Interviewer: The target is a bacterial MarR family transcriptional regulator: MDHVDRIQQQWRRERPDVDSSPQRVFGRLHRLAQALTAELVAVYEQFGLSEPEFDLLAALRRSGEADGIQPADLARSTMVTTGGLTKRLDRLEERGLVQRTRPGDGDGRAKLVRLTPEGRTLIDEAFTAHMANEARLLATLPRRDADALERILRTWLADFEDQRT

The starting nanobody, numbered sequentially along its chain, is: QVQLVESGGGMVQPGGSLRLSCAASGFTFEMYMMSWVRRAPGKGPEWVSTIFVIEQLIYYADSVKGRFTISRDNAKNTLYLQMNSLKPEDTALYYCARTHYLERGKFRFEYWGQGTQVTVSS

Modelled complex:
Amino acid sequence: MDHVDRIQQQWRRERPDVDSSPQRVFGRLHRLAQALTAELVAVYEQFGLSEPEFDLLAALRRSGEADGIQPADLARSTMVTTGGLTKRLDRLEERGLVQRTRPGDGDGRAKLVRLTPEGRTLIDEAFTAHMANEARLLATLPRRDADALERILRTWLADFEDQRT
Amino acid sequence: QVQLVESGGGMVQPGGSLRLSCAASGFTFEMYMMSWVRRAPGKGPEWVSTIFVIEQLIYYADSVKGRFTISRDNAKNTLYLQMNSLKPEDTALYYCARTHYLERGKFRFEYWGQGTQVTVSS
């Protein structure tokens, strides 16, 4: 019996007129997301990175664009980060991890954002530790369950990705 | 529980060499950056060197550059410090520390070993 089971027992007693059974999924999903996020953030922090900073550096790294990408493209390519891109890029540039450069003569084209050599090396180090940590965390599930969870999450998330506009 | 155990200290003449080791246990060593920090008699802690997880980022204090080499063996959960061309000024208690990177060569240390004594004298 876990914490969500105990909450469900309380609701069945106090509001038997309301079906609270959806909590068996949503309660666990919320609690798991919080716990896993804390585990991931702890690794980012050992490299001096907040979650949004890691997310942006990782997006730049995986873009494969040595000359950089437009800020709008960067904003669309993050895993979880939304909002505040300009301020976050200012901080990353101040730290010497990214730079903004004009693609040519500077005659009105937006500056591109790219990793500096230091930024590239730092994100490679952080990403390696991050993936080792995710592998450790995922290893607590049998492979069949991890595969099933991926299928369920992919299907469910697609409903919400289709409504993004 | 996190444990860090330093060894390999001793007495050596100026110009000599020593190799320090730090055995790590109680955490996933390969996920963490590690440092050497030293405390000379009558002084506070002095950062010596830091190594990141895939060893592409390595930092040294100016006082040891070119003389000391930090390394790690993730399969053995062990951190090393090769100290060459030792000077009397290197005399200190040397600690192994689990490390967080802040920025631009600034670090924060969260766990420490007991230290191993290095003494450089004639």

Designer: All structures and binding outcomes here are computed predictions, not laboratory measurements.

Interviewer: Does changing the binder's valine 53 to arginine and tyrosine 59 to asparagine make the association less stable?

Designer: Yes, it is predicted to be far less stable. In CDR2, Val53 rests against target Glu125 and Ala129, and its backbone hydrogen-bonds to that glutamate, while Tyr59 has no steady contact. The variant has no reliable pose. Arginine may be too long for valine's place, but the two changes cannot be separated.

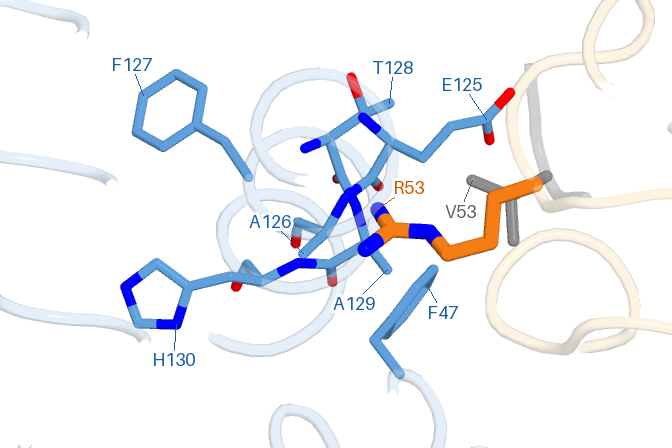
Valine 53 to arginine is overlaid on the parent's pose near target Glu125 and Ala129, with the old side chain gray, the new one orange and target residues blue. The close-ups each come from a single predicted structure, whose polar contacts are dashed; some don't hold up in repeat predictions, and the text doesn't count them.

Interviewer: True or false: changing the binder's leucine 102 to tryptophan would outperform the parent sequence.

Designer: False, it is expected to underperform badly. Leu102, in CDR3, makes a backbone hydrogen bond to target Arg95, and with tryptophan the binder cannot be placed confidently. The large ring may disturb the loop's fit.

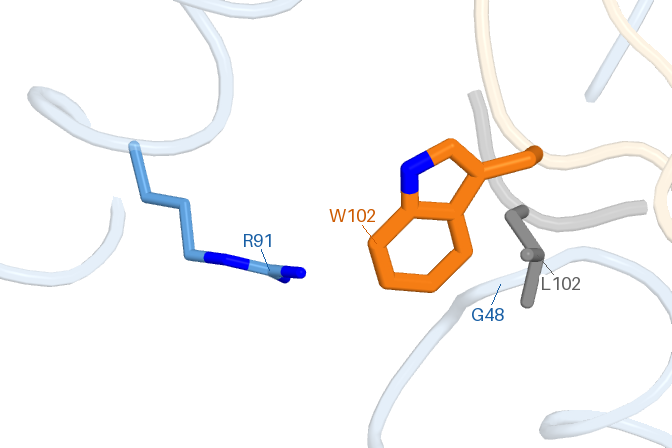
Leucine 102 to tryptophan is shown with target Gly48 and Arg91.

Interviewer: What happens when the binder carries glutamate 30 to histidine and leucine 57 to valine?

Designer: Predicted binding deteriorates. Glu30 in CDR1 only grazes target Ala132, whereas Leu57 in CDR2 lies against target Thr121 and bonds through its backbone to target Glu125. A shorter valine might lose that packing, though the new pose is uncertain and either change could be responsible.

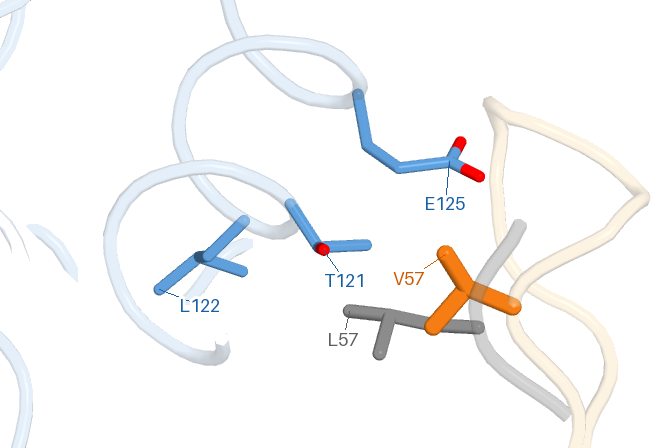
Leucine 57 to valine is overlaid on the parent's pose beside target Thr121, Leu122 and Glu125.

Interviewer: Does the binder hold on more tightly with threonine 99 to tyrosine?

Designer: Seemingly not; its modelled grip loosens sharply, and no dependable pose emerges. Thr99, in CDR3, has no steady contact with the target, so contacts don't explain the loss.

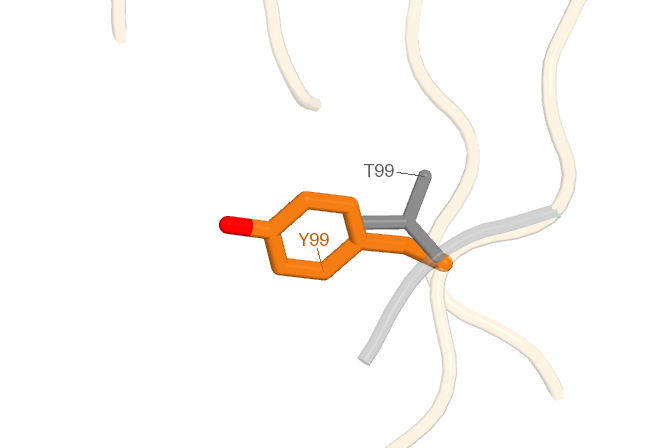
Threonine 99 to tyrosine is overlaid on the parent's pose, with no target residue near enough to draw.

Interviewer: What verdict would you give histidine 100 to tyrosine with arginine 104 to tryptophan, both in CDR3?

Designer: Unfavourable; computed binding goes far down. His100 sits against target Gln46, and Arg104 hydrogen-bonds to the backbone of target Glu94. The variant's placement is unclear. Two bulky aromatics may fit this loop poorly, but neither can be singled out.

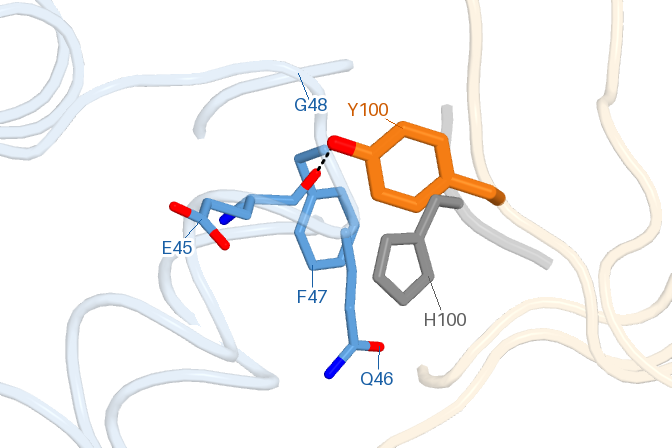
Histidine 100 to tyrosine is shown with target Glu45, Gln46, Phe47 and Gly48.

Interviewer: What happens to binding if we go with glutamine 56 to lysine in CDR2?

Designer: It is predicted to improve, and this becomes the parent sequence. Gln56 offers only a backbone hydrogen bond to target Glu125. Lysine keeps it, lies against target Thr121 and Glu125, and forms a salt bridge with target Asp124. A long side chain with a positive tip appears to suit this acidic stretch of helix.

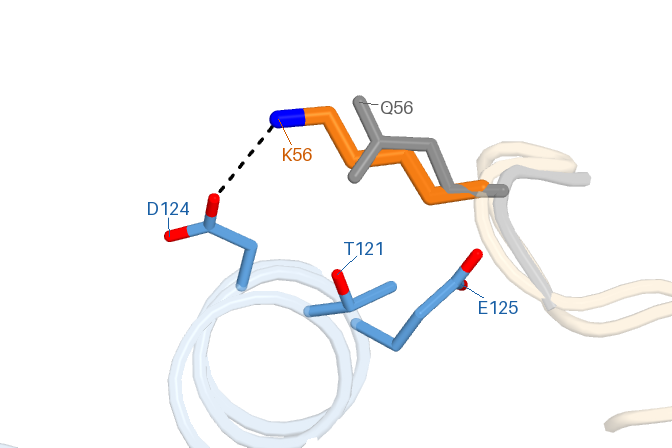
Glutamine 56 to lysine is shown with target Thr121, Asp124 and Glu125.

Interviewer: Does the binder's arginine 104 to serine make the association less stable?

Designer: Yes, modelled stability drops, so arginine stays. In this parent, Arg104 only brushes target Glu94, Arg95 and Gly96, yet serine leaves the pose uncertain. Such light contacts do little to explain the result.

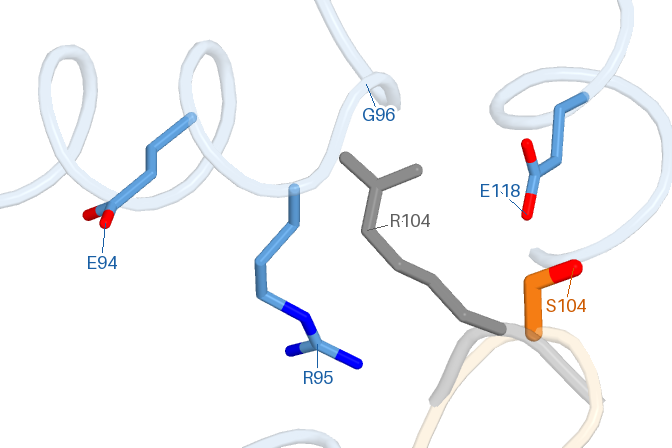
Arginine 104 to serine is shown with target Glu94, Arg95, Gly96 and Glu118.

Interviewer: True or false: glutamate 55 to glycine, in CDR2, would outperform the parent sequence.

Designer: True, it is predicted to bind better, and Gly55 joins Lys56 in the parent sequence. Both glutamate and glycine make a backbone hydrogen bond to target Glu125, and binder Ile54 actually loses its contact with target Asp124, so no added contact explains the gain. My inference is that glycine removes a negative charge near an acidic surface, or lets the loop turn more easily.

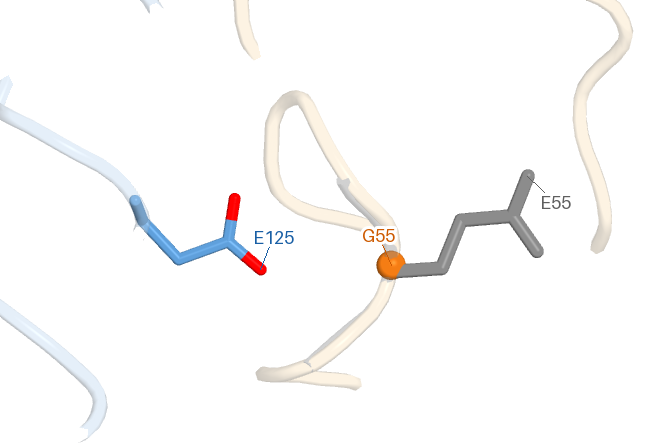
Glutamate 55 to glycine is shown with target Glu125.

Interviewer: What happens when the binder carries isoleucine 54 to phenylalanine?

Designer: Expected binding deteriorates greatly. Ile54, in CDR2, nestles against target Glu125 and Thr128 and adds another backbone hydrogen bond to that glutamate. Phenylalanine gives no trustworthy pose, suggesting that a rigid ring fits less well than the compact, branched side chain.

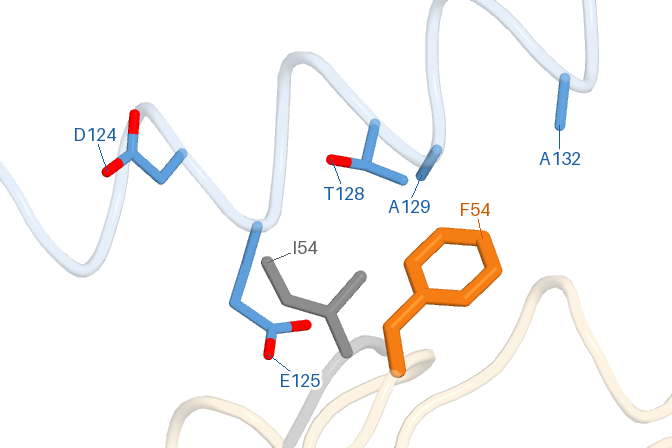
Isoleucine 54 to phenylalanine is shown with target Asp124, Glu125, Thr128 and their neighbours.

Interviewer: Does the binder hold on more tightly with tyrosine 32 to phenylalanine and isoleucine 54 to tyrosine?

Designer: Seemingly not; the predicted grip is much looser. Phe32, in CDR1, touches target Gln46 as tyrosine does. Tyr54 retains the backbone bond and the contact with target Thr128, but no longer packs against target Glu125, and binder Leu57 comes away from target Leu122. Target Arg95 gains a backbone hydrogen bond from binder Leu102 and a salt bridge with binder Glu103, which don't compensate. The previous trial makes the ring at 54 a likely cause, without clearing Phe32.

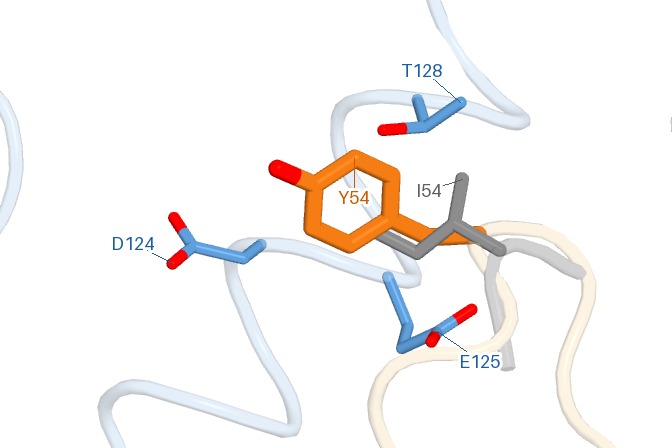
Isoleucine 54 to tyrosine is shown with target Asp124, Glu125 and Thr128.

Interviewer: What verdict would you give the binder's glycine 55 to tyrosine?

Designer: Unfavourable; computed binding falls steeply. The backbone bond to target Glu125 survives, and binder Glu103 gains a salt bridge with target Arg95, but binder Lys56 stops packing against Glu125. Since glycine beats both glutamate and tyrosine, small size or backbone freedom probably matters here beyond charge alone.

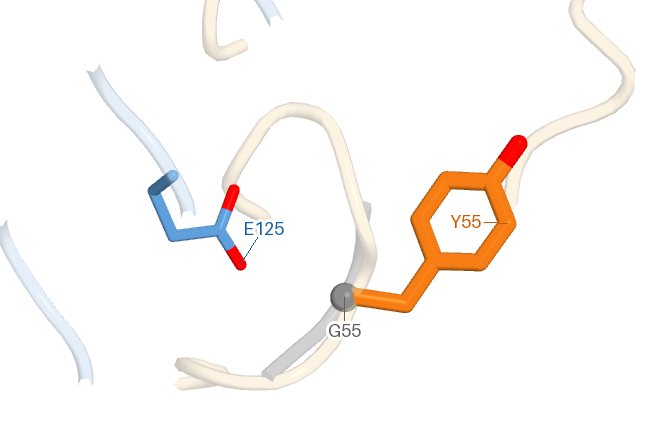
Glycine 55 to tyrosine is shown with target Glu125.

Interviewer: What happens if we go with methionine 31 to glutamate in CDR1?

Designer: Binding gets much weaker in the prediction. Met31 lies against target Ala132 and Asn133. Glutamate keeps both contacts and adds a hydrogen bond to the backbone of Asn133 and a salt bridge with target Arg136, so the contacts alone would mislead. Perhaps partly burying a charge costs more than those bonds repay.

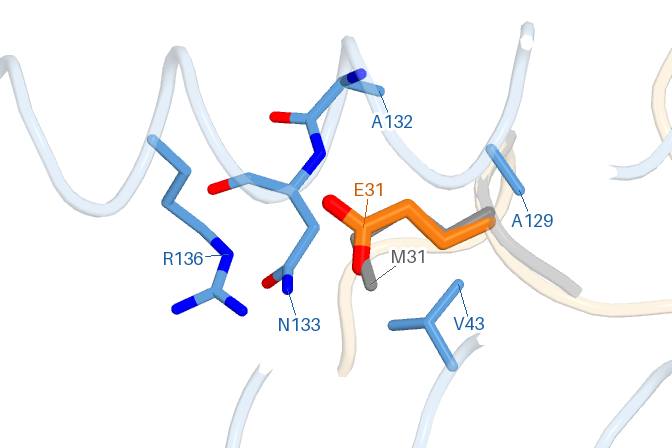
Methionine 31 to glutamate is shown with target Val43, Ala129, Ala132, Asn133 and Arg136.

Interviewer: Do the binder's valine 53 to threonine and histidine 100 to leucine make the association less stable?

Designer: Yes, it is modelled as less stable. Leu100 touches target Gln46 as histidine does. Thr53 keeps the contact with target Phe47 and the backbone bond to target Glu125, but trades packing against target Glu125 and Ala129 for extra hydrogen bonds to that glutamate. This hints that nonpolar packing is worth more at 53, although the change at 100 may contribute.

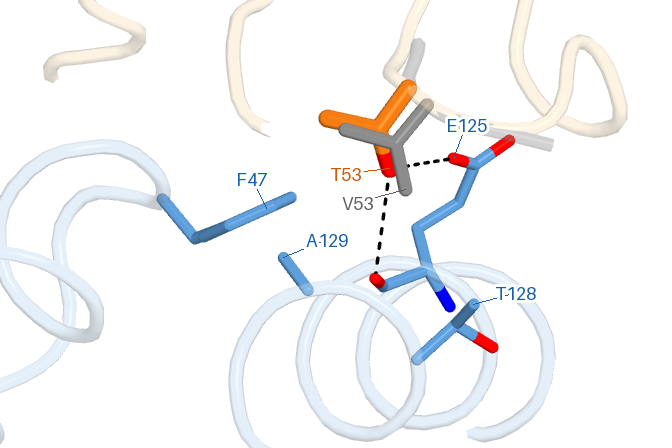
Valine 53 to threonine is shown with target Phe47, Glu125, Thr128 and Ala129.

Interviewer: True or false: methionine 31 to isoleucine with methionine 33 to isoleucine, both in CDR1, would outperform the parent sequence.

Designer: True, predicted binding improves, and both are carried forward. Ile31 keeps the contacts with target Ala132 and Asn133 and adds target Ala129. Ile33, like methionine, rests against target Gln46 and Phe47. Both isoleucines gain backbone hydrogen bonds to Gln46, while binder Tyr32 loses its contact there. Stiffer, branched side chains may seat the loop better, but the credit belongs to the pair.

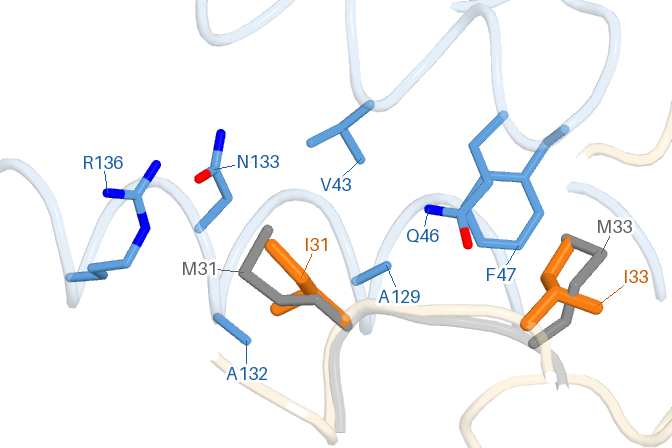
Methionines 31 and 33 to isoleucine are shown with target residues including Gln46, Phe47, Ala129, Ala132 and Asn133.

Interviewer: What happens when this parent sequence carries arginine 104 to serine?

Designer: Predicted binding stays about level, and the parent keeps arginine. Here Arg104 forms a salt bridge with target Glu118, whereas serine makes no lasting contact. Binder Ile31 exchanges target Ala129 for Val43, and binder Glu103 settles against target Arg95 while nearing the like charge of target Glu53. These shifts may offset one another. The same change is harmful in an earlier parent, so its effect seems to depend on the surrounding sequence.

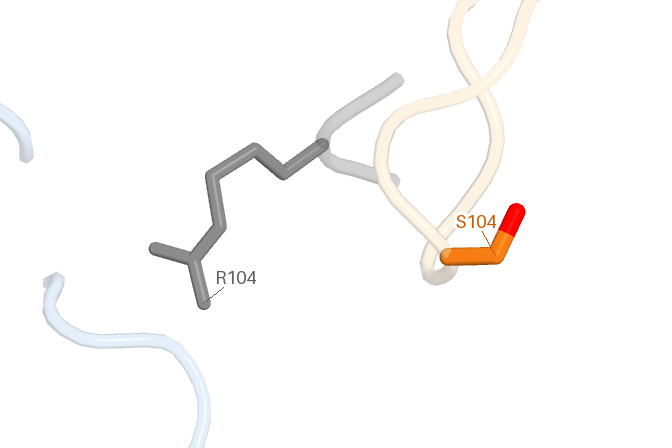
Arginine 104 to serine is shown with the parent overlaid on the new pose and no target residue near enough to draw.

Interviewer: Which design ranks best overall?

Designer: The binder with Ile31, Ile33, Gly55 and Lys56. It is predicted to bind far better than the start, with moderate confidence in its interface. Its sequence is: QVQLVESGGGMVQPGGSLRLSCAASGFTFEIYIMSWVRRAPGKGPEWVSTIFVIGKLIYYADSVKGRFTISRDNAKNTLYLQMNSLKPEDTALYYCARTHYLERGKFRFEYWGQGTQVTVSS

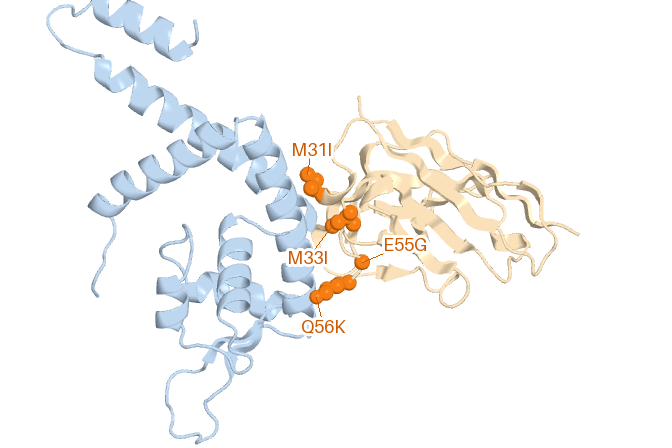
The whole complex is shown with the target pale blue, the binder pale orange and side chains that differ from the start as orange spheres.

Interviewer: What does this target want from a binder?

Designer: The predictions favour a CDR2 whose backbone, from 53 through 57, hydrogen-bonds to target Glu125. That loop does best with aliphatic Val53, Ile54 and Leu57, glycine at 55, and a positive Lys56 reaching target Asp124. In CDR1, they favour the branched, nonpolar pair Ile31 and Ile33. Target Phe47 is covered by binder Ile33, Phe52, Val53 and Tyr101, and that tyrosine also bonds backbone to backbone with target Gln46 and Gly48, though no trial varies Phe52 or Tyr101.

They disfavour aromatics at binder positions 54, 55, 99 and 102, glutamate at 31 and, less certainly, polar or charged residues at 53. Extra hydrogen bonds or salt bridges do not reliably improve predicted binding; a close fit of the loops appears to count for more.